# Substitutions in an antibody Fv against Rhodothermus YtxJ

A surface that mixes hydrophobic side chains with amides and charged groups poses a double problem for an antibody, which must cover the nonpolar parts while replacing the hydrogen bonds that the polar parts give up with water. The site considered here, on the bacillithiol system redox-active protein YtxJ from Rhodothermus, spreads such a mixture over helices, strands and loops.

Target sequence: MRPEVPDLSLTPLTDEAGLEAALAHSYREPILLFKHSRWCGISHRVREDVLRVAAARSVPLYEVVVQTARPVSDAIARRLGIRHETPQAFVIYQGQVVFHASHYAITPDALNETLDQLDRACSSDG

Starting Fv: VH: EVQLVESGGGLVKPGGSLKLSCAASGFTFGVLQESWVRQTPEKRLEWVAMILPFIDKTYYPDSVKGRFTISRDNAKNTLYLQMSSLRSEDTAMYYCARQGPKRRKEYWGQGTLVTVSA VL: DIQMTQSPASQSASLGESVTITCLASQTIFIAVAWYQQKPGKSPQLLIYANDELLDGVPSRFSGSGSGTKFSFKISSLQAEDFVSYYCQQHYSYIYTFGGGTKLEIK

The two are predicted to dock like this:
């Protein structure tokens, strides 16, 4: 007997241990990390695009909601060395930020291009 | 096969400058993290420069910040380390290193020796 | 920068014995520790990352454990080729730092 749906692609980050687990998982496959603001219209619009990219490519998506997990949002800025903004999205692979963008610079084209380049690099390693 | 070959080391006086190069074959730079790591005569290892893929953000420890600059030329598939204001404590074997695309496999060169002496 | 304090600096042991090397981080690094082996005349080689994840091809006699600030690296059933140098390294910050190293010598 096996589950019909193995897991959901969206994982909420609510503490720093969760962030470290997400970064550790990025050693196995690329991940998406999204900073969401519930009070920001841009964040809601962009969030739908990020969700669609993650689902279409089966890439794990981790989300921090700034209003309920501000310490995690601050930890991301410290840990990755990239200034906090909302909305903000990251593509992370093997513990490294390979792409980040904020506001309307977060687009499906930018996310998909980055993920395509990672797929190409992983295929070429003999 | 992946190969990393460092060059540009040598003897330089304190206060001088050197530019190290790392030529890669078998992989393309710029897709994954690349670094310079040094090993002193006392066998201490020190990660002295890192450059992130795509966005080219760079990181340096306090020991070299402001004096060393990592850069890469993706067209030439070459990584560089520009060193300035060199000190005797910068004497070391300098390695370039690259994170591989398969699950944390790393590639290191054989190193190039930098000696800083009056 | 995050300081990694590695001990011991040198260790003697016999074939077939087990040894444990420790590293202390100056702040919590959760599980973000790596262990490297360096044979004489060669560049360092990564054996373990993220505390306990062995790279492909690394023998199972090597293991890592710990969390937070204290980490251990263990070699069980020592083989002749294991008597070389080992380094811990934190990869929590992009300013990676190494421990001082441990030279393992045969008795």
């Amino acid at each position: 007997m096996r589950p019909e749906v193995p897991d959901l692609s969206l994982t909420p980050l609510t503490d720093e241990a969760g962030l470290e687990a997400a970064l550790a998982h990025s050693y196995r496959e690329p991940i998406l990390l999204f900073k969401h603001s519930r009070w920001c219209g841009i964040s809601h619009r962009v969030r739908e695009d990020v969700l669609r990219v993650a689902a279409a490519r089966s890439v794990p998506l981790y989300e921090v909601v700034v209003q309920t997990a501000r310490p995690v949002s601050d930890a991301i800025a410290r840990r990755l060395g990239i200034r906090h903004e909302t909305p903000q999205a990251f593509v992370i692979y093997q513990g490294q930020v390979v792409f980040h963008a904020s506001h309307y610079a977060i687009t499906p084209d930018a996310l998909n291009e980055t993920l395509d380049q990672l797929d190409r690099a992983c295929s070429s390693d003999g | 096969e992946v190969q990393l070959v460092e060059s540009g080391g040598g003897l330089v006086k304190p206060g001088g400058s050197l530019k190290l190069s790392c030529a890669a074959s078998g992989f393309t730079f710029g897709v994954l993290q690349e670094s310079w790591v040094r090993q002193t005569p006392e066998k201490r290892l020190e990660w002295v420069a890192m450059i992130l893929p795509f966005i080219d953000k760079t990181y340096y420890p306090d020991s070299v910040k402001g004096r060393f600059t990592i850069s890469r030329d993706n067209a030439k598939n070459t990584l560089y380390l520009q060193m300035s204001s060199l000190r005797s404590e910068d004497t070391a074997m300098y390695y370039c290193a690259r994170q591989g695309p398969k699950r944390r496999k790393e590639y290191w060169g054989q190193g190039t020796l930098v000696t800083v002496s009056a | 920068d995050i300081q990694m304090t590695q001990s011991p600096a040198s260790q003697s042991a016999s074939l077939g014995e087990s040894v444990t090397i420790t590293c202390l981080a100056s702040q919590t690094i959760f599980i973000a520790v790596a262990w490297y082996q360096q044979k004489p005349g060669k560049s360092p080689q990564l054996l373990i990352y993220a505390n306990d994840e062995l790279l492909d091809g690394v023998p199972s006699r090597f293991s890592g454990s710990g969390s937070g600030t204290k980490f251990s690296f263990k070699i069980s059933s020592l083989q002749a080729e294991d008597f070389v140098s080992y380094y811990c390294q934190q990869h929590y910050s992009y300013i990676y730092t190494f421990g001082g190293g441990t030279k393992l010598e045969i008795k």

Numbering runs sequentially along each chain and follows no antibody scheme. All structures and binding changes are computed predictions, with nothing measured. Each mutant is built on the running best and compared with it, beginning with the starting Fv, which has no reliable modelled position on the target.

## Light-chain Y92D

This substitution replaces a CDR-L3 tyrosine, whose contacts are unknown, with a short acidic side chain. The mutant underperforms in silico and is set aside. Its placement is also uncertain, so the cost could lie in either the lost ring or the added charge.

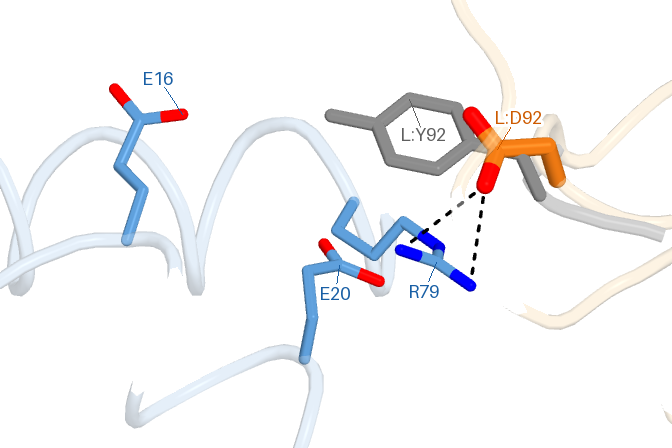
Light-chain Y92D with target E16, E20 and R79, showing the old side chain in gray, the new one in orange and target residues in blue. These views use one predicted model apiece and draw its polar contacts as dashes; the text counts only contacts that most of the models share.

## Light-chain F30I and Y92L

Aromatic residues in CDR-L1 and CDR-L3, neither with an established partner, become branched aliphatic ones. Predicted binding is weaker, and the pair is dropped. No dependable interface emerges, and this mutant alone cannot apportion the loss between the substitutions.

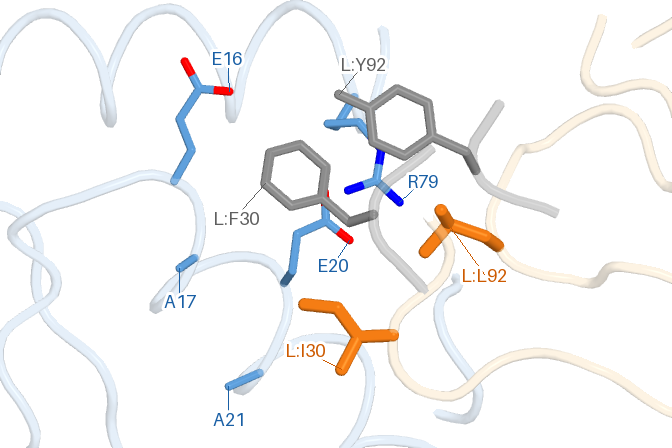
Light-chain F30I and Y92L with target E16, A17, E20, A21 and R79.

## Heavy-chain R104W

In CDR-H3, a flexible, cationic arginine with undefined contacts gives way to tryptophan. The result is a predicted loss, so arginine stays. A bulky indole may be harder to accommodate, although no trustworthy pose is available to show this.

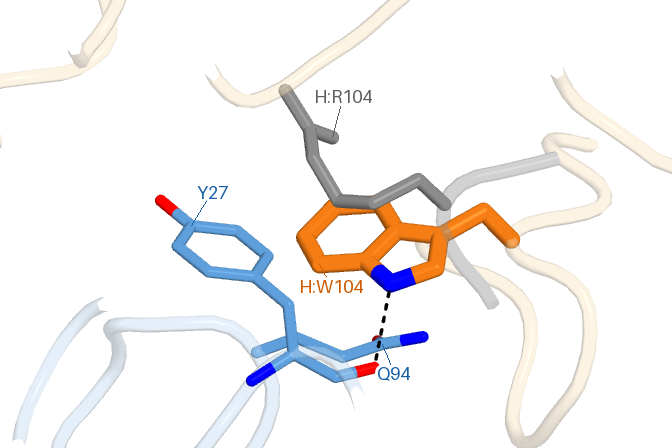
Heavy-chain R104W with target Y27 and Q94.

## Light-chain A32P

Proline replaces a CDR-L1 alanine whose contacts are likewise unresolved. This mutant underperforms in silico and is discarded. Its pose remains uncertain, but proline removes a backbone hydrogen-bond donor and restricts the backbone, which may distort the loop.

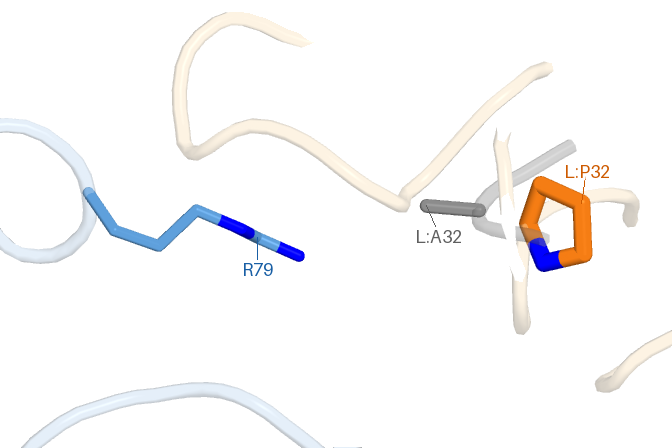
Light-chain A32P with target R79.

## Light-chain Y92L

Leucine now replaces the CDR-L3 tyrosine on its own. Predicted binding weakens, and tyrosine is retained. Contacts cannot be assigned to either residue, but the result suggests that hydrophobicity alone does not replace what tyrosine supplies.

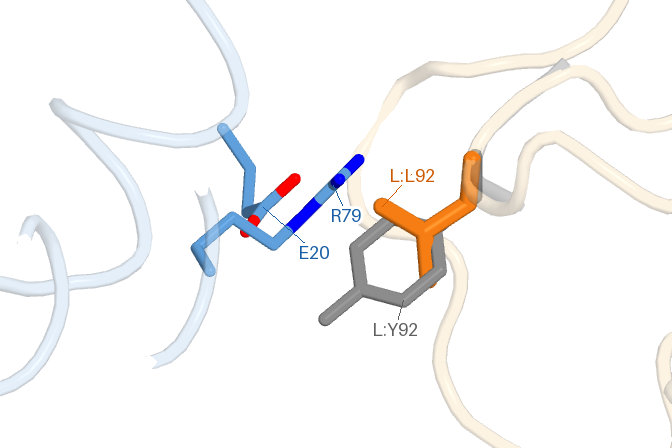
Light-chain Y92L with target E20 and R79, the old binder laid onto the new pose.

## Light-chain I31V

This substitution shortens a CDR-L1 isoleucine, which has no known partner, by one carbon. Predicted binding is essentially unchanged, and the running best keeps isoleucine. Valine makes no persistent contact with the target, and its similar branched shape may explain the tolerance.

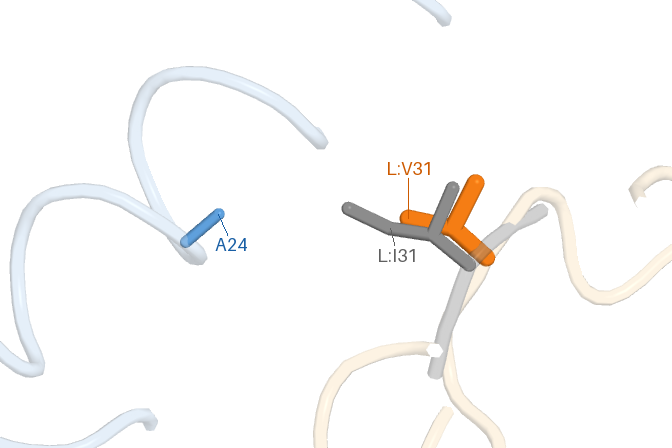
Light-chain I31V with target A24.

## Light-chain Y49G

A framework tyrosine beside CDR-L2, its contacts undetermined, loses its entire side chain. A predicted loss follows, and the mutant is not kept. It cannot be placed reliably, but glycine plausibly removes packing surface and loosens the neighboring loop.

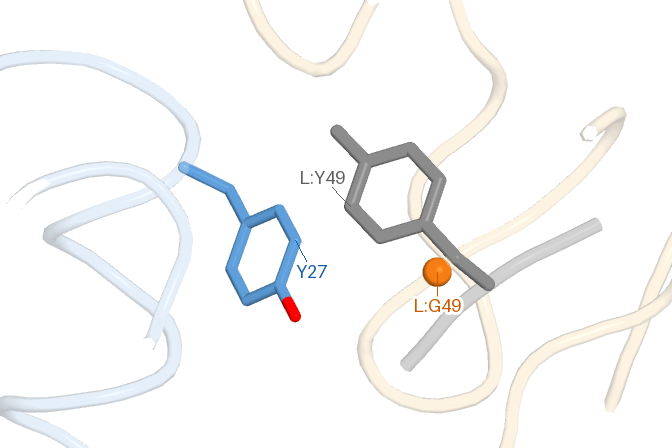
Light-chain Y49G with target Y27.

## Light-chain F30K

Lysine puts a positive charge in place of the CDR-L1 phenylalanine, whose partners are unknown. The mutant underperforms the running best in silico and is dropped. There are no dependable contacts to explain why.

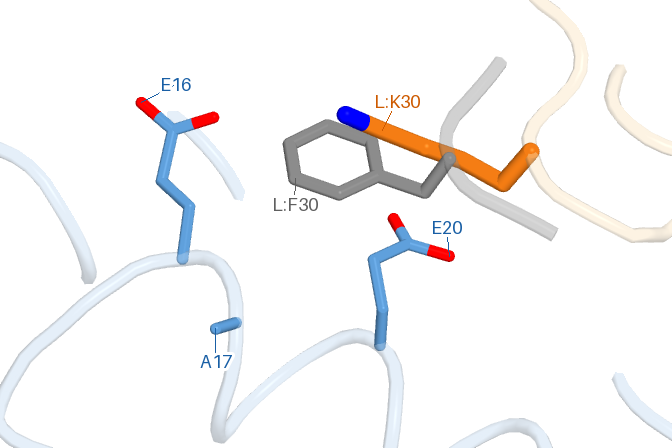
Light-chain F30K with target E16, A17 and E20.

## Light-chain F30L

The same phenylalanine becomes leucine, keeping the position nonpolar. Predicted binding is again weaker, so phenylalanine stays. Although the pose is unresolved, losses with both lysine and leucine suggest that the size or flatness of the ring matters.

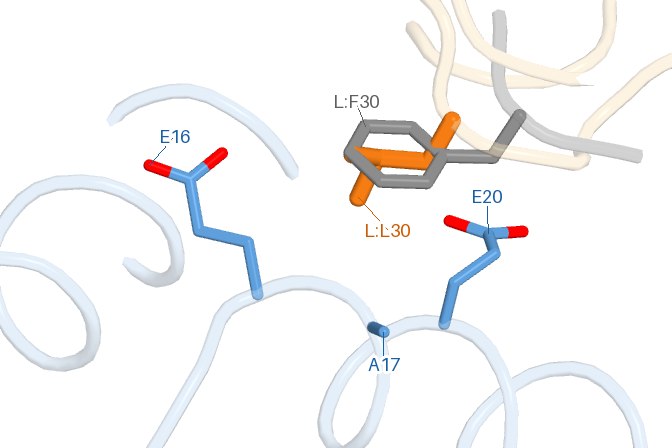
Light-chain F30L with target E16, A17 and E20.

## Light-chain Y92E

Glutamate, which reaches farther than aspartate, replaces the CDR-L3 tyrosine. This brings a predicted loss, leaving the starting Fv as the running best. Contacts remain undefined, but aspartate, leucine and glutamate all lack the phenolic ring, whose removal is the simplest shared explanation.

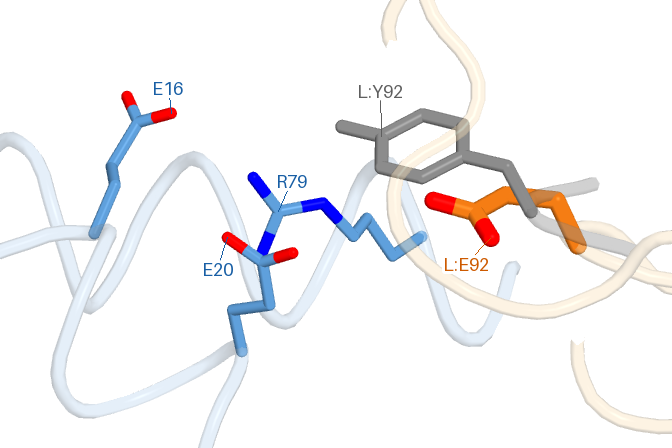
Light-chain Y92E with target E16, E20 and R79.

## Heavy-chain Y59E

Glutamate replaces a CDR-H2 tyrosine with no assignable contacts. Predicted binding is far stronger, and the mutant becomes the running best. The Fv now adopts a well-defined modelled pose, yet heavy-chain E59 has no persistent target contact, so its contacts do not explain the gain. An indirect effect on loop conformation or surface charge is possible.

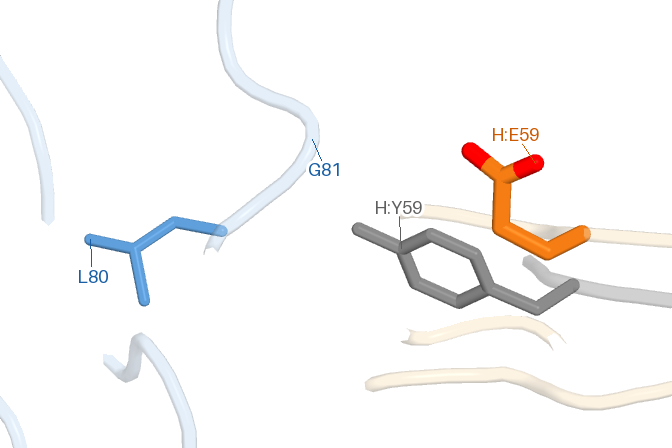
Heavy-chain Y59E with target L80 and G81.

## Heavy-chain L32Y and F54V

This mutant enlarges a CDR-H1 leucine that rests against target Y93, Q94 and Q96, and shrinks a CDR-H2 phenylalanine that covers target V98, T114 and Q117. The modelled interface deteriorates sharply, and neither substitution is kept. The Fv no longer has a reliable placement. Tyrosine may crowd a close fit, or valine may leave nonpolar surface uncovered, but the effects cannot be separated.

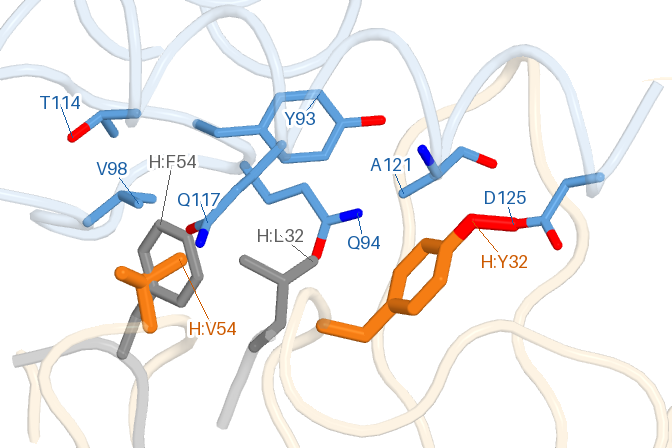
Heavy-chain L32Y and F54V with target Y93, Q94, V98, T114 and Q117.

## Heavy-chain F29S

A small, polar serine replaces a CDR-H1 phenylalanine that makes no consistent contact with the target. The mutant outperforms the running best in silico, and the substitution joins heavy-chain Y59E.

Serine itself only grazes target A121, but contacts appear elsewhere. Heavy-chain T28 hydrogen-bonds to target S124, heavy-chain V31 meets target L118, and light-chain I31 lies against target Y27. Removing the bulky ring may let CDR-H1 settle against the target and slightly reposition the whole Fv.

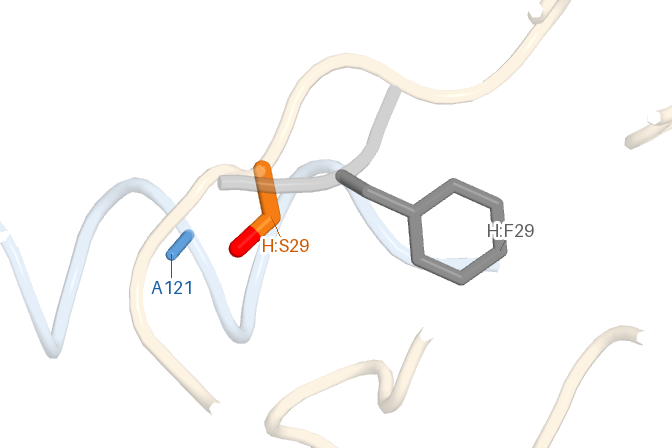
Heavy-chain F29S with target A121.

## Heavy-chain P101L

Leucine replaces a CDR-H3 proline that touches target A121, C122 and D125 and forms a backbone hydrogen bond with target Y93. Predicted binding is about the same, so proline remains.

Leucine preserves the hydrogen bond and lies against target Y93, L118 and A121, while heavy-chain V31 shifts from target L118 to V98. The larger side chain appears to redistribute packing without a net benefit.

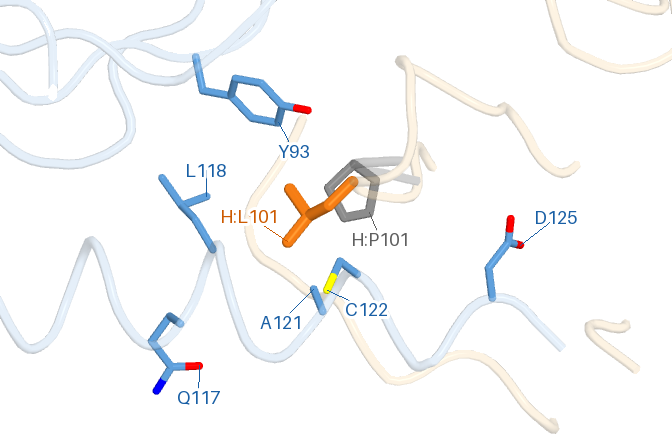
Heavy-chain P101L with target Y93, L118, A121, C122 and D125.

## Heavy-chain G100S and light-chain A32N

Polar side chains replace a CDR-H3 glycine that just brushes target D125 and a CDR-L1 alanine that scarcely reaches target Y27. The modelled interface improves, and both substitutions are carried forward.

Heavy-chain S100 sits against target D125 and hydrogen-bonds to it, while light-chain N32 hydrogen-bonds to target Y27. In exchange, target D125 loses its contact with heavy-chain K102 and its hydrogen bond with heavy-chain Y107, and light-chain I31 leaves target Y27. A hydroxyl suits a carboxylate and an amide can pair with a phenol, so the new bonds plausibly outweigh these losses. Neither substitution is tested alone, and the gain belongs to the pair.

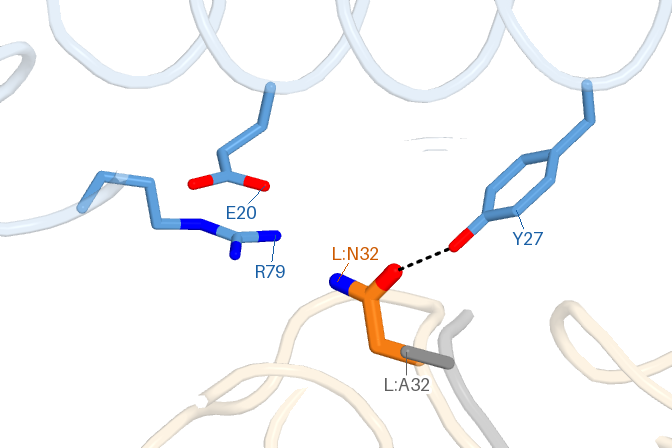
Light-chain A32N with target E20, Y27 and R79.

## Heavy-chain F29S, Y59E and G100S with light-chain A32N

The overall best design carries these four substitutions. It far outperforms the starting Fv in silico, and its interface is predicted with confidence.

Final Fv: VH: EVQLVESGGGLVKPGGSLKLSCAASGFTSGVLQESWVRQTPEKRLEWVAMILPFIDKTEYPDSVKGRFTISRDNAKNTLYLQMSSLRSEDTAMYYCARQSPKRRKEYWGQGTLVTVSA VL: DIQMTQSPASQSASLGESVTITCLASQTIFINVAWYQQKPGKSPQLLIYANDELLDGVPSRFSGSGSGTKFSFKISSLQAEDFVSYYCQQHYSYIYTFGGGTKLEIK

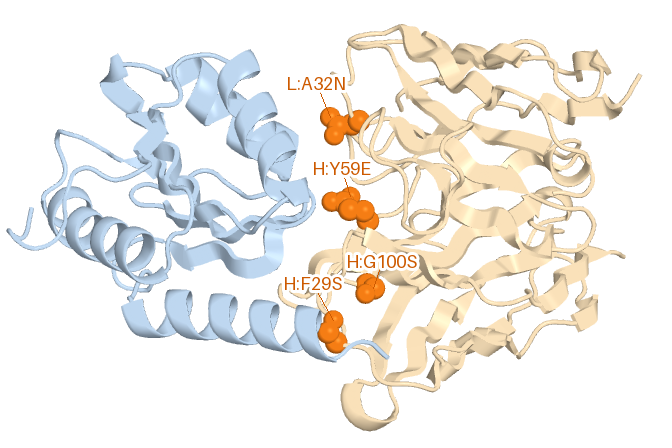
The final complex, with the target in pale blue, the binder in pale orange and side chains that differ from the start as orange spheres.

## What the predictions favor on YtxJ

The predictions favor nonpolar heavy-chain side chains over the target's strands and nearby helix. Heavy-chain V31, F54 and I55 converge on target V98, heavy-chain L32 and L52 lie against target Q96, and heavy-chain P101 meets target Y93, A121 and C122. Hydrogen bonds accompany this packing, from heavy-chain Q33 and Q99 to target Q96, from heavy-chain K57 to the backbone of target G81, and from the small, polar heavy-chain S100 to target D125.

On the light-chain side, the favored arrangement surrounds target Y27 with packing from light-chain Y49 and A50 and hydrogen bonds from light-chain N32 and H91. Aromatic residues extend the interface, with light-chain F30, Y92 and Y94 meeting target E20, R79 and L80, respectively. Serine at heavy-chain position 29 and glutamate at heavy-chain position 59 are also favored, despite little or no direct contact.

The predictions disfavor removing the rings of light-chain F30, Y49 or Y92, placing proline at light-chain position 32 or tryptophan at heavy-chain position 104, and combining heavy-chain L32Y with F54V. All but the last of these cautions come from designs without a reliable pose, so their structural explanations remain tentative.